User: The target is methylglyoxal synthase from Treponema socranskii: MRRKLRIALVAHDNRKADIVDWALNNAEMLSQHRLFGTGTTGTLVRESFMKRGIASDITCMHSGPMGGDAEIAALVVRKEIDFAVFFIDDLNPQPHEADIQMLLRQCRIHNIPIACNRYSADLMITSSLWDDAGYVPKDPIYAPFDRKAFEESLKVKE

The starting design is an 89-residue minibinder: GLERRRRALIAAIEKFMADVAYFIARGKAAGDKEFTEFMEWLYSEGRDKRAVLLNVRNPEVLEVVLNVFTRKLKELKKMFREAVKKFLS

Co-folded model of the target and the binder:
């Protein structure tokens, strides 16, 4: 059984051309899902699908400098994202790196699959699991959080 | 063709970014935080589009990028000119 996914598309500036190309190469499959992209990425994906005559359900968030990465991170925290594609550029300094690291951290905490490069994205979208309505992922196991101990640690200078 | 359009649009964006950068410095010198932040946003919009243009390889995607960014640059330039007019008045 297939389910409709909510997919985030994010890329550092130098990786945006590549993620748009990737989305276009997979347009038939991606058009079956809800897409969320930051300003430039979302716009280019929508326009590329339109040029091929493929209808898309894409929400364009604000640009990264206007808080688009934070908007997507909020969706992840609220469990409104099923799959993230975030093409990373490790070769160049990035503005707002803290927002990016928070997004990646939230995906890991909430057990959201992240494809951080094209090959990973290709592998993930060809998996029989990725839109399988019958699959229930096993959540990561963490040590129990002791709220009382944590609050006590905040009172002591560290 | 498309490559000539790519080079021309990159050059136009680079000129726009240079013009905006001049006013980032002017806004900072005047202590005008709102104007400075708006100029910095315009600069980031140019940088974003330039990065896409430098990295796009698929001709089909390049054609979309050229069409979308040509229109967007016109909008950004209009916003820039209107903001500078207010700043200088």
């Amino acid at each position: 059984m297939r389910r409709k996914l909510r997919i985030a598309l994010v890329a550092h500036d130098n990786r945006k051309a590549d993620i748009v190309d990737w989305a276009l190469n997979n347009a038939e499959m991606l058009s079956q899902h809800r897409l969320f992209g930051t300003g430039t990425t979302g716009t280019l994906v929508r326009e590329s699908f339109m040029k091929r005559g493929i209808a898309s359900d894409i929400t364009c968030m604000h640009s990264g400098p206007m808080g688009g990465d934070a908007e997507i991170a909020a969706l992840v925290v609220r469990k409104e994202i099923d799959f993230a594609v975030f093409f990373i550029d490790d070769l160049n300094p990035q503005p707002h790196e803290a927002d990016i690291q928070m997004l990646l951290r939230q995906c890991r905490i909430h057990n959201i699959p992240i494809a951080c490069n094209r090959y990973s994205a290709d592998l993930m979208i060809t998996s029989s699991l990725w839109d399988d309505a019958g699959y229930v992922p096993k959540d990561p196991i963490y040590a129990p959080f002791d709220r009382k101990a944590f609050e006590e640690s905040l009172k002591v200078k560290e | 063709g498309l490559e000539r359009r790519r080079r021309a649009l990159i050059a136009a964006i680079e000129k726009f970014m240079a013009d905006v950068a001049y006013f980032i410095a002017r806004g900072k010198a005047a202590g005008d935080k709102e104007f400075t932040e708006f100029m910095e946003w315009l600069y980031s919009e140019g940088r974003d589009k330039r990065a896409v243009l430098l990295n796009v390889r698929n001709p089909e995607v390049l054609e979309v990028v050229l069409n979308v960014f040509t229109r967007k640059l016109k909008e950004l330039k209009k916003m820039f000119r209107e903001a500078v007019k207010k700043f200088l008045s």

How does it sit on the target?

Expert: The structures and binding effects discussed here all come from computation rather than experiment. The binder uses its second and third helices. On helix 2, Asp48 forms a salt bridge with target Lys16 and a hydrogen bond with target Thr40, while Trp41 and Ser44 reach the target loop carrying Pro65 and Met66. On helix 3, Val65, Val68 and Phe69 gather around target Leu44, while Glu60 and Glu63 pair with target Arg52 and Lys51. This design is the first template, meaning the best so far, from which each mutant is made and against which it is judged.

User: What does Asn58→Tyr/Glu60→His do?

Expert: Asn58, in the loop between those helices, hydrogen-bonds to target Asp21, and Glu60 touches target Leu24 as well as Arg52. The mutant is predicted to bind more weakly. Tyr58 hydrogen-bonds to target Asp18 and His60 to target Asp21, but the salt bridges to target Arg52 and Lys16 both disappear, which probably outweighs those gains.

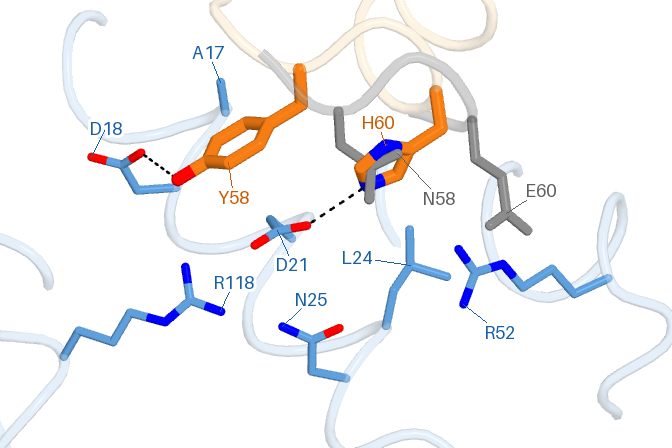
Asn58→Tyr/Glu60→His, with old side chains gray, new ones orange, and target residues including Asp18, Asp21 and Arg52 blue. Each close-up shows one of several predicted models, with close polar atoms joined by dashes; the text goes by what most predictions agree on, which may be fewer bonds.

User: And Ser44→Tyr/Asn58→Lys/Val68→Trp?

Expert: Ser44 rests on target Pro65, Asn58 bonds to target Asp21, and Val68 lies against target Leu44 and Glu47. This mutant scores far below the template. It cannot be placed reliably on the target, so no contacts explain the drop, though three larger side chains may be hard to accommodate.

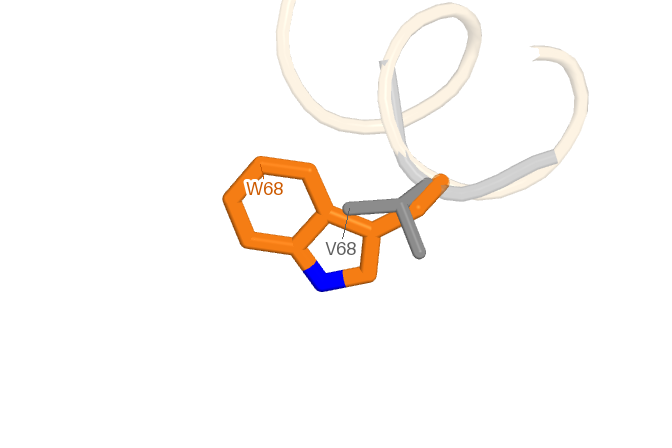
Val68→Trp, with the old binder laid onto the new pose and no target residue near enough to draw.

User: What about Val68→Met/Arg71→His?

Expert: Both are on helix 3, where Val68 touches target Leu44 and Glu47, and Arg71 only grazes that glutamate. The modelled interaction gets weaker. Met68 adds target Thr43, but binder Val64 loses target Ser48, and binder Asn55 no longer rests against target Asn14. A gain at one spot may unsettle the fit elsewhere.

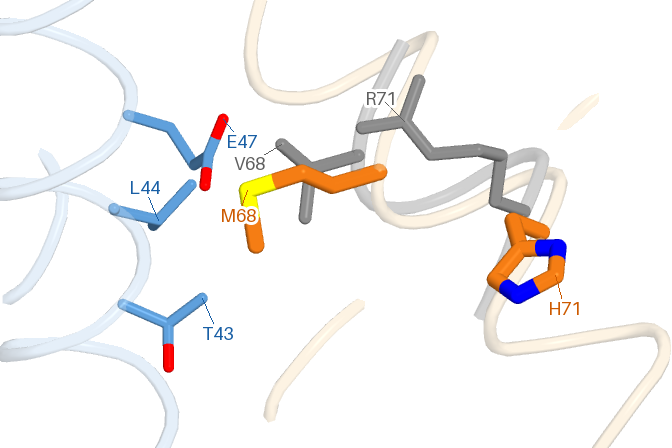
Val68→Met/Arg71→His beside target Thr43, Leu44 and Glu47.

User: How does Glu45→His/Val52→Asn fare?

Expert: On helix 2, Glu45 brushes target Ser63 and Val52 leans on target Lys16. The pair is predicted to diminish binding sharply, and no dependable pose emerges. A polar amide may be a poor replacement for valine against the lysine's hydrocarbon stem.

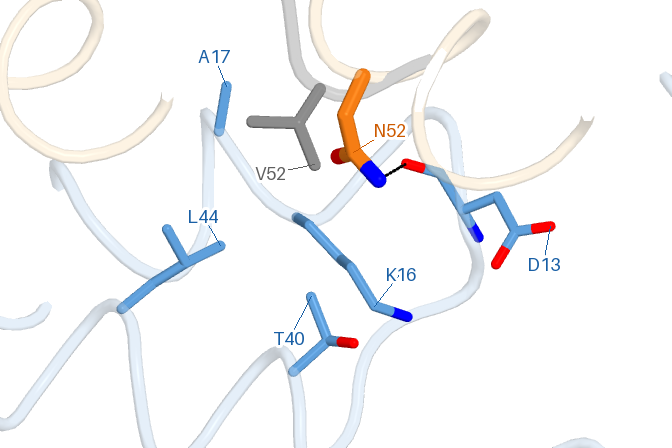
Val52→Asn with target Asp13, Lys16, Ala17, Thr40 and Leu44.

User: What happens with Asn55→Asp/Glu60→Gln/Val61→Arg?

Expert: Asn55 hydrogen-bonds to target Asn14, Glu60 pairs with target Arg52, and Val61 sits against target Asp21. Together the substitutions are expected to hurt badly. The binder's position becomes uncertain. All three alter charge, and glutamine cannot keep the salt bridge, but the blame cannot be apportioned.

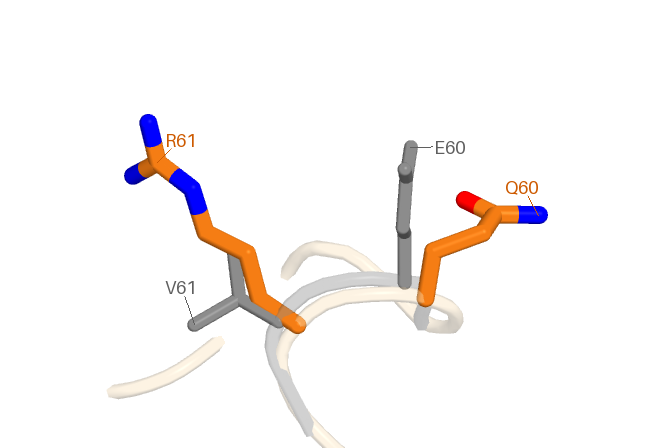
Glu60→Gln/Val61→Arg, with the old binder overlaid on the new pose and no target residue within drawing range.

User: And Trp41→Ile/Glu63→Lys?

Expert: Trp41 lies on target Met66, and Glu63 forms a salt bridge with target Lys51. The mutant scores about level with the template, which stays. Ile41 touches target Pro65 and Met66, while Lys63 hardly reaches target Lys51. Either that bridge matters little or the added loop contact offsets its loss.

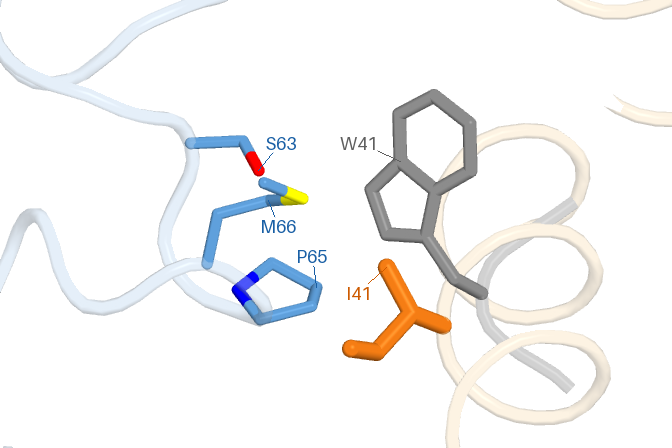
Trp41→Ile near target Ser63, Pro65 and Met66.

User: What does Val52→Ile/Val61→Ile do?

Expert: Val52 contacts target Lys16, Val61 contacts target Asp21, and each grows by one carbon. The mutant is predicted to bind more weakly. Ile52 adds target Leu44 and Ile61 adds target Val20 and Leu24, yet binder Asp48 stops nestling against target Lys16 and Thr40. Extra bulk at nearby binder position 52 may be responsible, though neither substitution is tested alone.

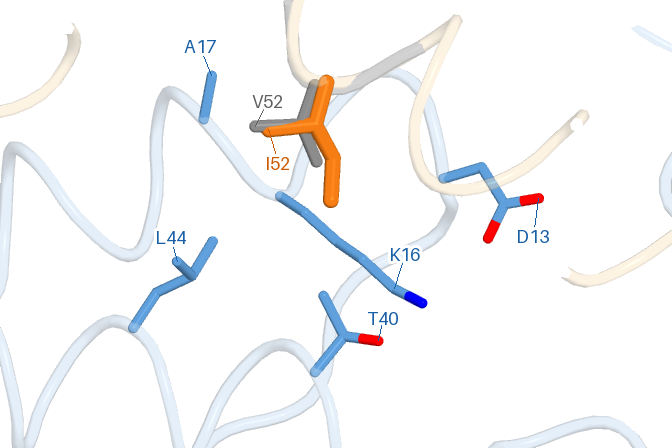
Val52→Ile among target residues including Lys16, Thr40 and Leu44.

User: How about Ser44→Phe/Asn58→Tyr?

Expert: Ser44 meets target Pro65, and Asn58 hydrogen-bonds to target Asp21. This combination scores below the template. Phe44 extends to target His96, and Tyr58 hydrogen-bonds to target Asp18 and Arg118 instead of Asp21. Binder Glu60 loses target Leu24 and binder Val64 loses target Lys51, suggesting that the rings disturb the seating of helix 3.

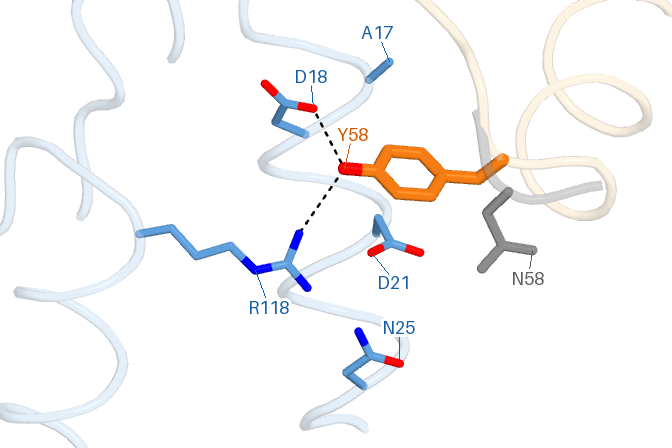
Asn58→Tyr with target residues including Asp18, Asp21 and Arg118.

User: And Asn55→Leu/Glu60→Tyr?

Expert: Asn55 bonds to target Asn14, while Glu60 touches target Leu24 and pairs with target Arg52. The modelled interaction gets much weaker, with no trustworthy placement. Leucine cannot supply the hydrogen bond, nor tyrosine the salt bridge, which may contribute.

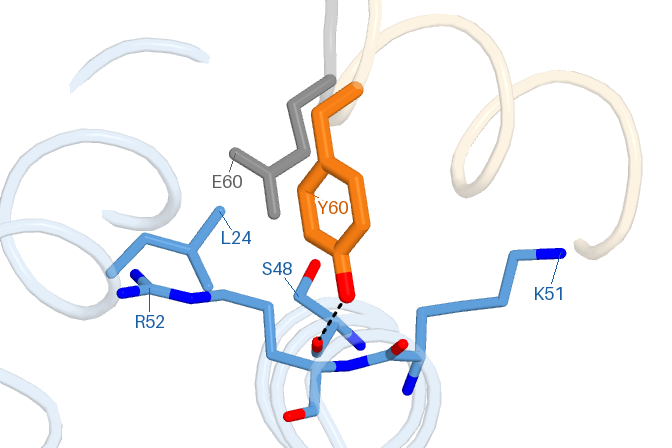
Glu60→Tyr beside target Leu24, Ser48, Lys51 and Arg52.

User: What comes of Ala51→Lys/Val56→Tyr/Val65→Gln?

Expert: Ala51 abuts target Asp13, loop residue Val56 skims target Ala17, and Val65 presses on target Leu44. A large loss of binding is predicted. The new contacts are too uncertain to read, but polar glutamine plausibly suits the target's leucine less well than valine does.

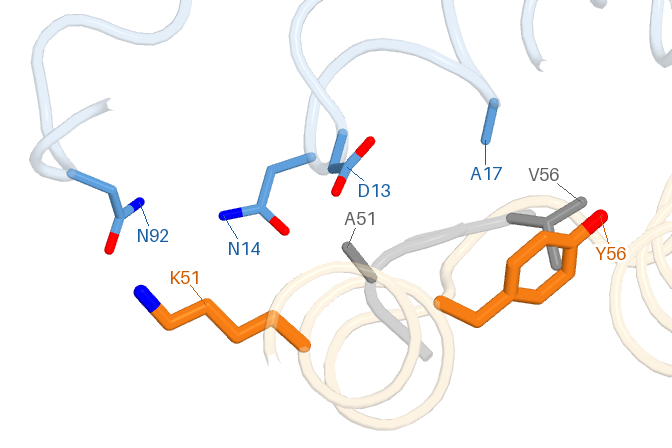
Ala51→Lys/Val56→Tyr near target Asp13, Asn14, Ala17 and Asn92.

User: What about Ala51→Asn/Val52→Arg/Glu60→Trp?

Expert: The original residues contact target Asp13, Lys16 and Arg52, respectively. The mutant scores far below the template and finds no convincing pose. Putting a positive charge beside target Lys16 while removing the acidic partner of target Arg52 is a possible cause.

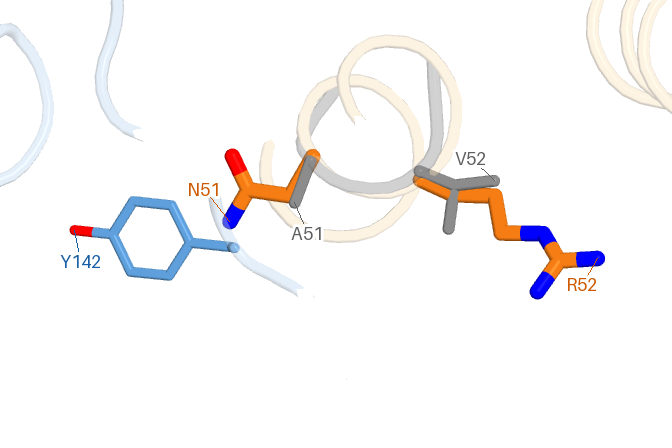
Ala51→Asn/Val52→Arg with target Tyr142, the old binder superimposed on the new pose.

User: And Asp48→Tyr/Ala51→Asn/Val64→Asn?

Expert: Asp48 engages target Lys16 and Thr40, Ala51 touches target Asp13, and Val64 lies among target Glu47, Ser48 and Lys51. These substitutions are predicted to diminish binding greatly. The arrangement of the complex is unresolved, so it is only an inference that the missing charge and lost nonpolar surface matter.

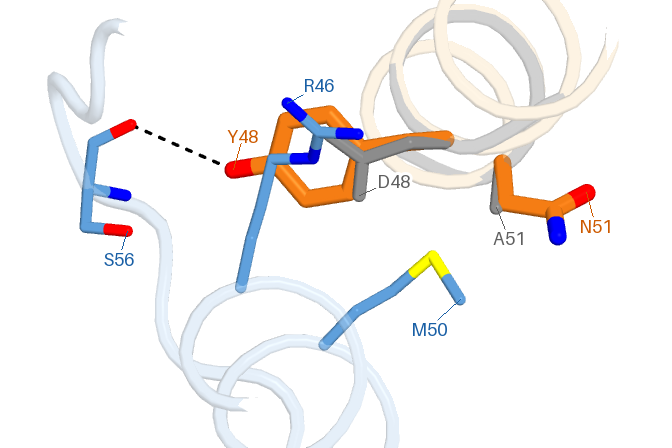
Asp48→Tyr/Ala51→Asn with target Arg46, Met50 and Ser56, the old binder laid onto the new pose.

User: How does Val68→Trp/Phe69→Trp do?

Expert: Both residues touch target Leu44, with Val68 also on target Glu47 and Phe69 on target Thr40. The change is expected to hurt severely. No reliable binding mode appears; adjacent tryptophans may simply be too bulky for this patch.

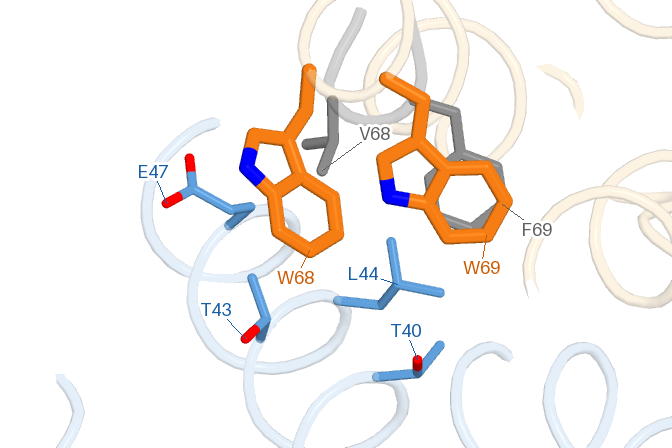
Val68→Trp/Phe69→Trp beside target Thr40, Thr43, Leu44 and Glu47.

User: What of Tyr43→Trp/Val52→Ile/Val61→Ile?

Expert: Tyr43, on helix 2, has no consistent target contact, and the valines meet target Lys16 and Asp21. The modelled interaction gets weaker. Trp43 also finds no steady partner, and the isoleucines make the same contacts as before. Binder Asp48 again loses packing, and binder Lys49 loses its hydrogen bond to target Thr40, consistent with crowding around binder position 52.

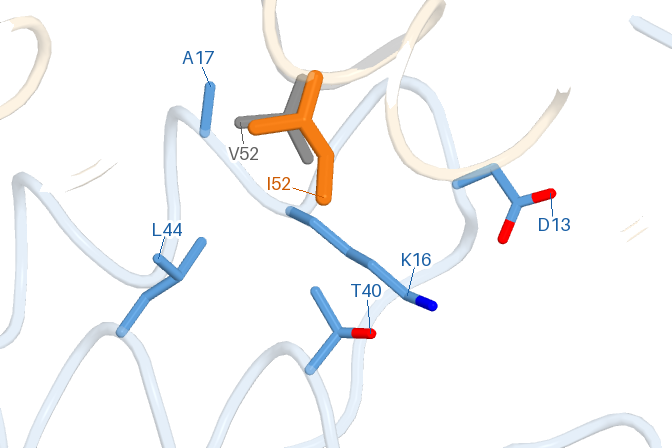
Val52→Ile near target residues including Asp13, Lys16 and Thr40.

User: And Asn55→Thr/Glu63→Tyr?

Expert: Asn55 hydrogen-bonds to target Asn14, and Glu63 pairs with target Lys51. The mutant scores slightly above the template and takes its place. Thr55 only brushes target Asn14 and Ala17, Tyr63 lies against target Lys51, and binder Arg47 gains a salt bridge to target Asp13. A ring along the lysine's stem may stand in for the charge pair, though the small gain cannot be assigned to either substitution.

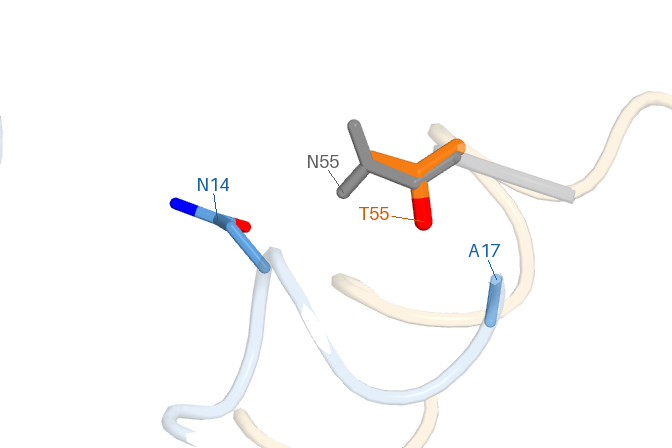
Asn55→Thr beside target Asn14 and Ala17.

User: From that template, what does Tyr63→Glu/Val68→Tyr do?

Expert: Tyr63 rests on target Lys51, and Val68 on target Leu44 and Glu47. Predicted binding is essentially unchanged, so the template stays. Glu63 recovers its salt bridge, while Tyr68 contacts target Thr43 in place of the valine's partners. Gains and losses may cancel.

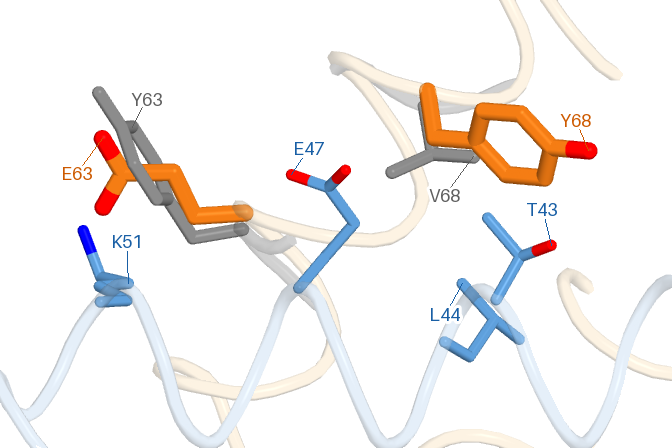
Tyr63→Glu/Val68→Tyr with target Thr43, Leu44, Glu47 and Lys51.

User: How about Trp41→Ala/Glu45→Ser?

Expert: Trp41 covers target Met66, and in this template Glu45 hydrogen-bonds to target Ser63. The pair is expected neither to help nor to hurt appreciably, and is not kept. Ala41 scarcely reaches the methionine and Ser45 has no lasting contact, although binder Ser44 settles onto target Pro65. This end of the interface seems tolerant.

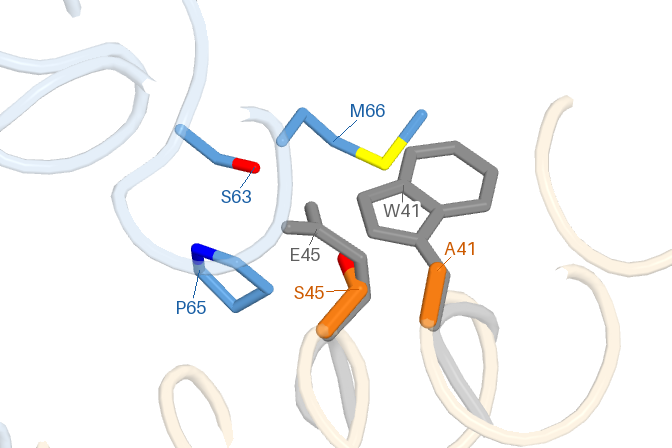
Trp41→Ala/Glu45→Ser near target Ser63, Pro65 and Met66.

User: And Asp48→Glu/Thr55→Asn/Val61→Ile?

Expert: Asp48 bonds to target Lys16 and Thr40, close to the like-charged target Asp13. Thr55 grazes target Asn14 and Ala17, and Val61 now touches target Val20 and Asp21. The mutant is predicted to bind more tightly and becomes the template. Glu48 keeps both bonds and lies against target Asp13, though binder Arg47 loses its bridge to that aspartate. Asn55 regains its hydrogen bond to target Asn14, and Ile61 extends to target Leu24. Longer reach, the restored bond and added hydrophobic contact could each contribute. Ile61 appears here without Ile52, hinting that Ile52 is the liability when they are paired.

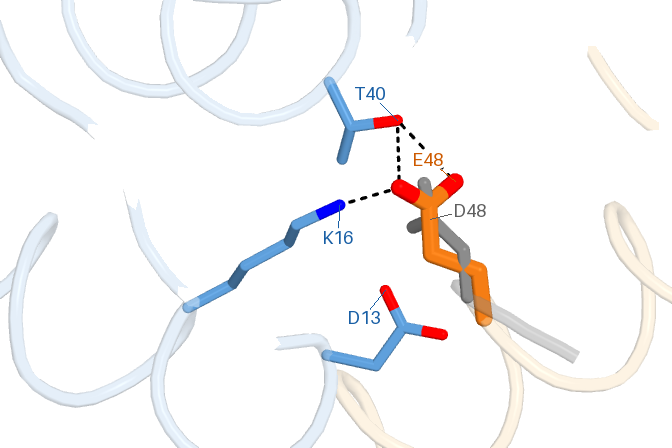
Asp48→Glu beside target Asp13, Lys16 and Thr40.

User: What happens with Ala21→Glu/Trp41→Tyr?

Expert: Ala21, on helix 1, makes no regular contact with the target, and Trp41 lies on target Met66. The pair is predicted to boost binding, and both substitutions are carried forward. Tyr41 touches target Pro65 as well as Met66, while Glu21 has no steady partner. Aromatic rings often stack well on proline, but Ile41 reaches the same two residues in a mutant with no net gain, so the contacts do not fully explain this result.

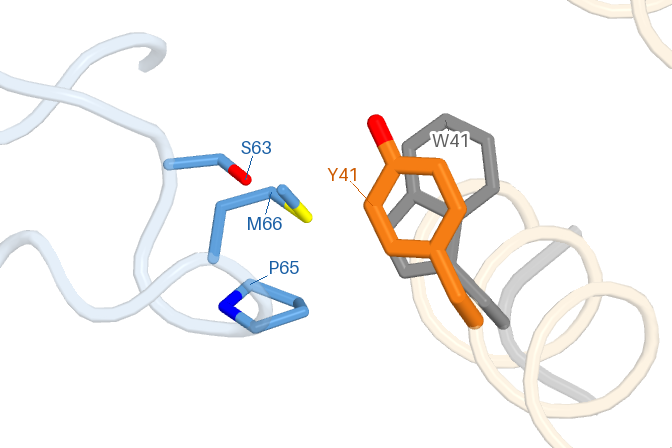
Trp41→Tyr with target Ser63, Pro65 and Met66.

User: Which design is best overall?

Expert: The one carrying Ala21→Glu/Trp41→Tyr/Asp48→Glu/Val61→Ile/Glu63→Tyr. It is predicted to bind far more tightly than the starting design, and its interface is modelled with confidence. Its sequence is: GLERRRRALIAAIEKFMADVEYFIARGKAAGDKEFTEFMEYLYSEGREKRAVLLNVRNPEILYVVLNVFTRKLKELKKMFREAVKKFLS

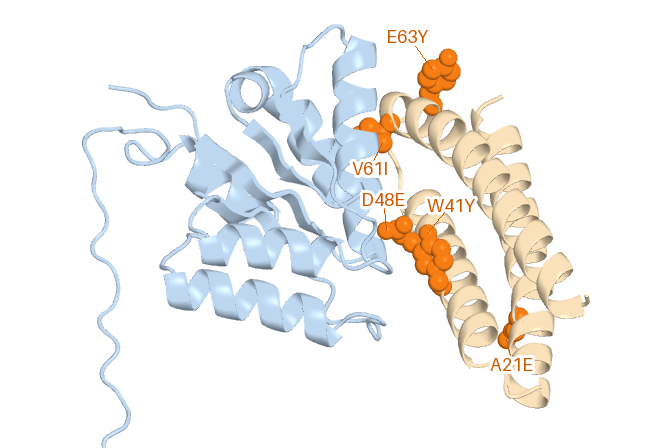
The whole final complex, with the target pale blue, the binder pale orange, and side chains that differ from the start as orange spheres.

User: What does this target want from a binder?

Expert: The predictions favor compact hydrophobic packing flanked by well-matched polar groups. On the binder, that means an acid at position 48, glutamate in the best design, for target Lys16 and Thr40, with binder Lys49 also bonding to that threonine. Binder Glu60 pairs with target Arg52, Asn58 with target Asp21, and the more replaceable Asn55 with target Asn14.

For packing, they favor small binder Ala51 and Val52 against target Asp13 and Lys16, Ile61 against target Val20 and Leu24, Val64 against target Glu47 and Lys51, and binder Val65, Val68 and Phe69 around target Leu44. Binder positions 41 and 63 are more forgiving, with tyrosine at both in the best design.

Every mutant combines substitutions, so rules for single positions remain inferences. Still, the predictions argue against replacing binder Glu60, Asn58, Val52 or Ala51, putting polar residues at 64 or 65, or placing tryptophan at 68 or 69. They favor new contacts that leave the existing fit intact.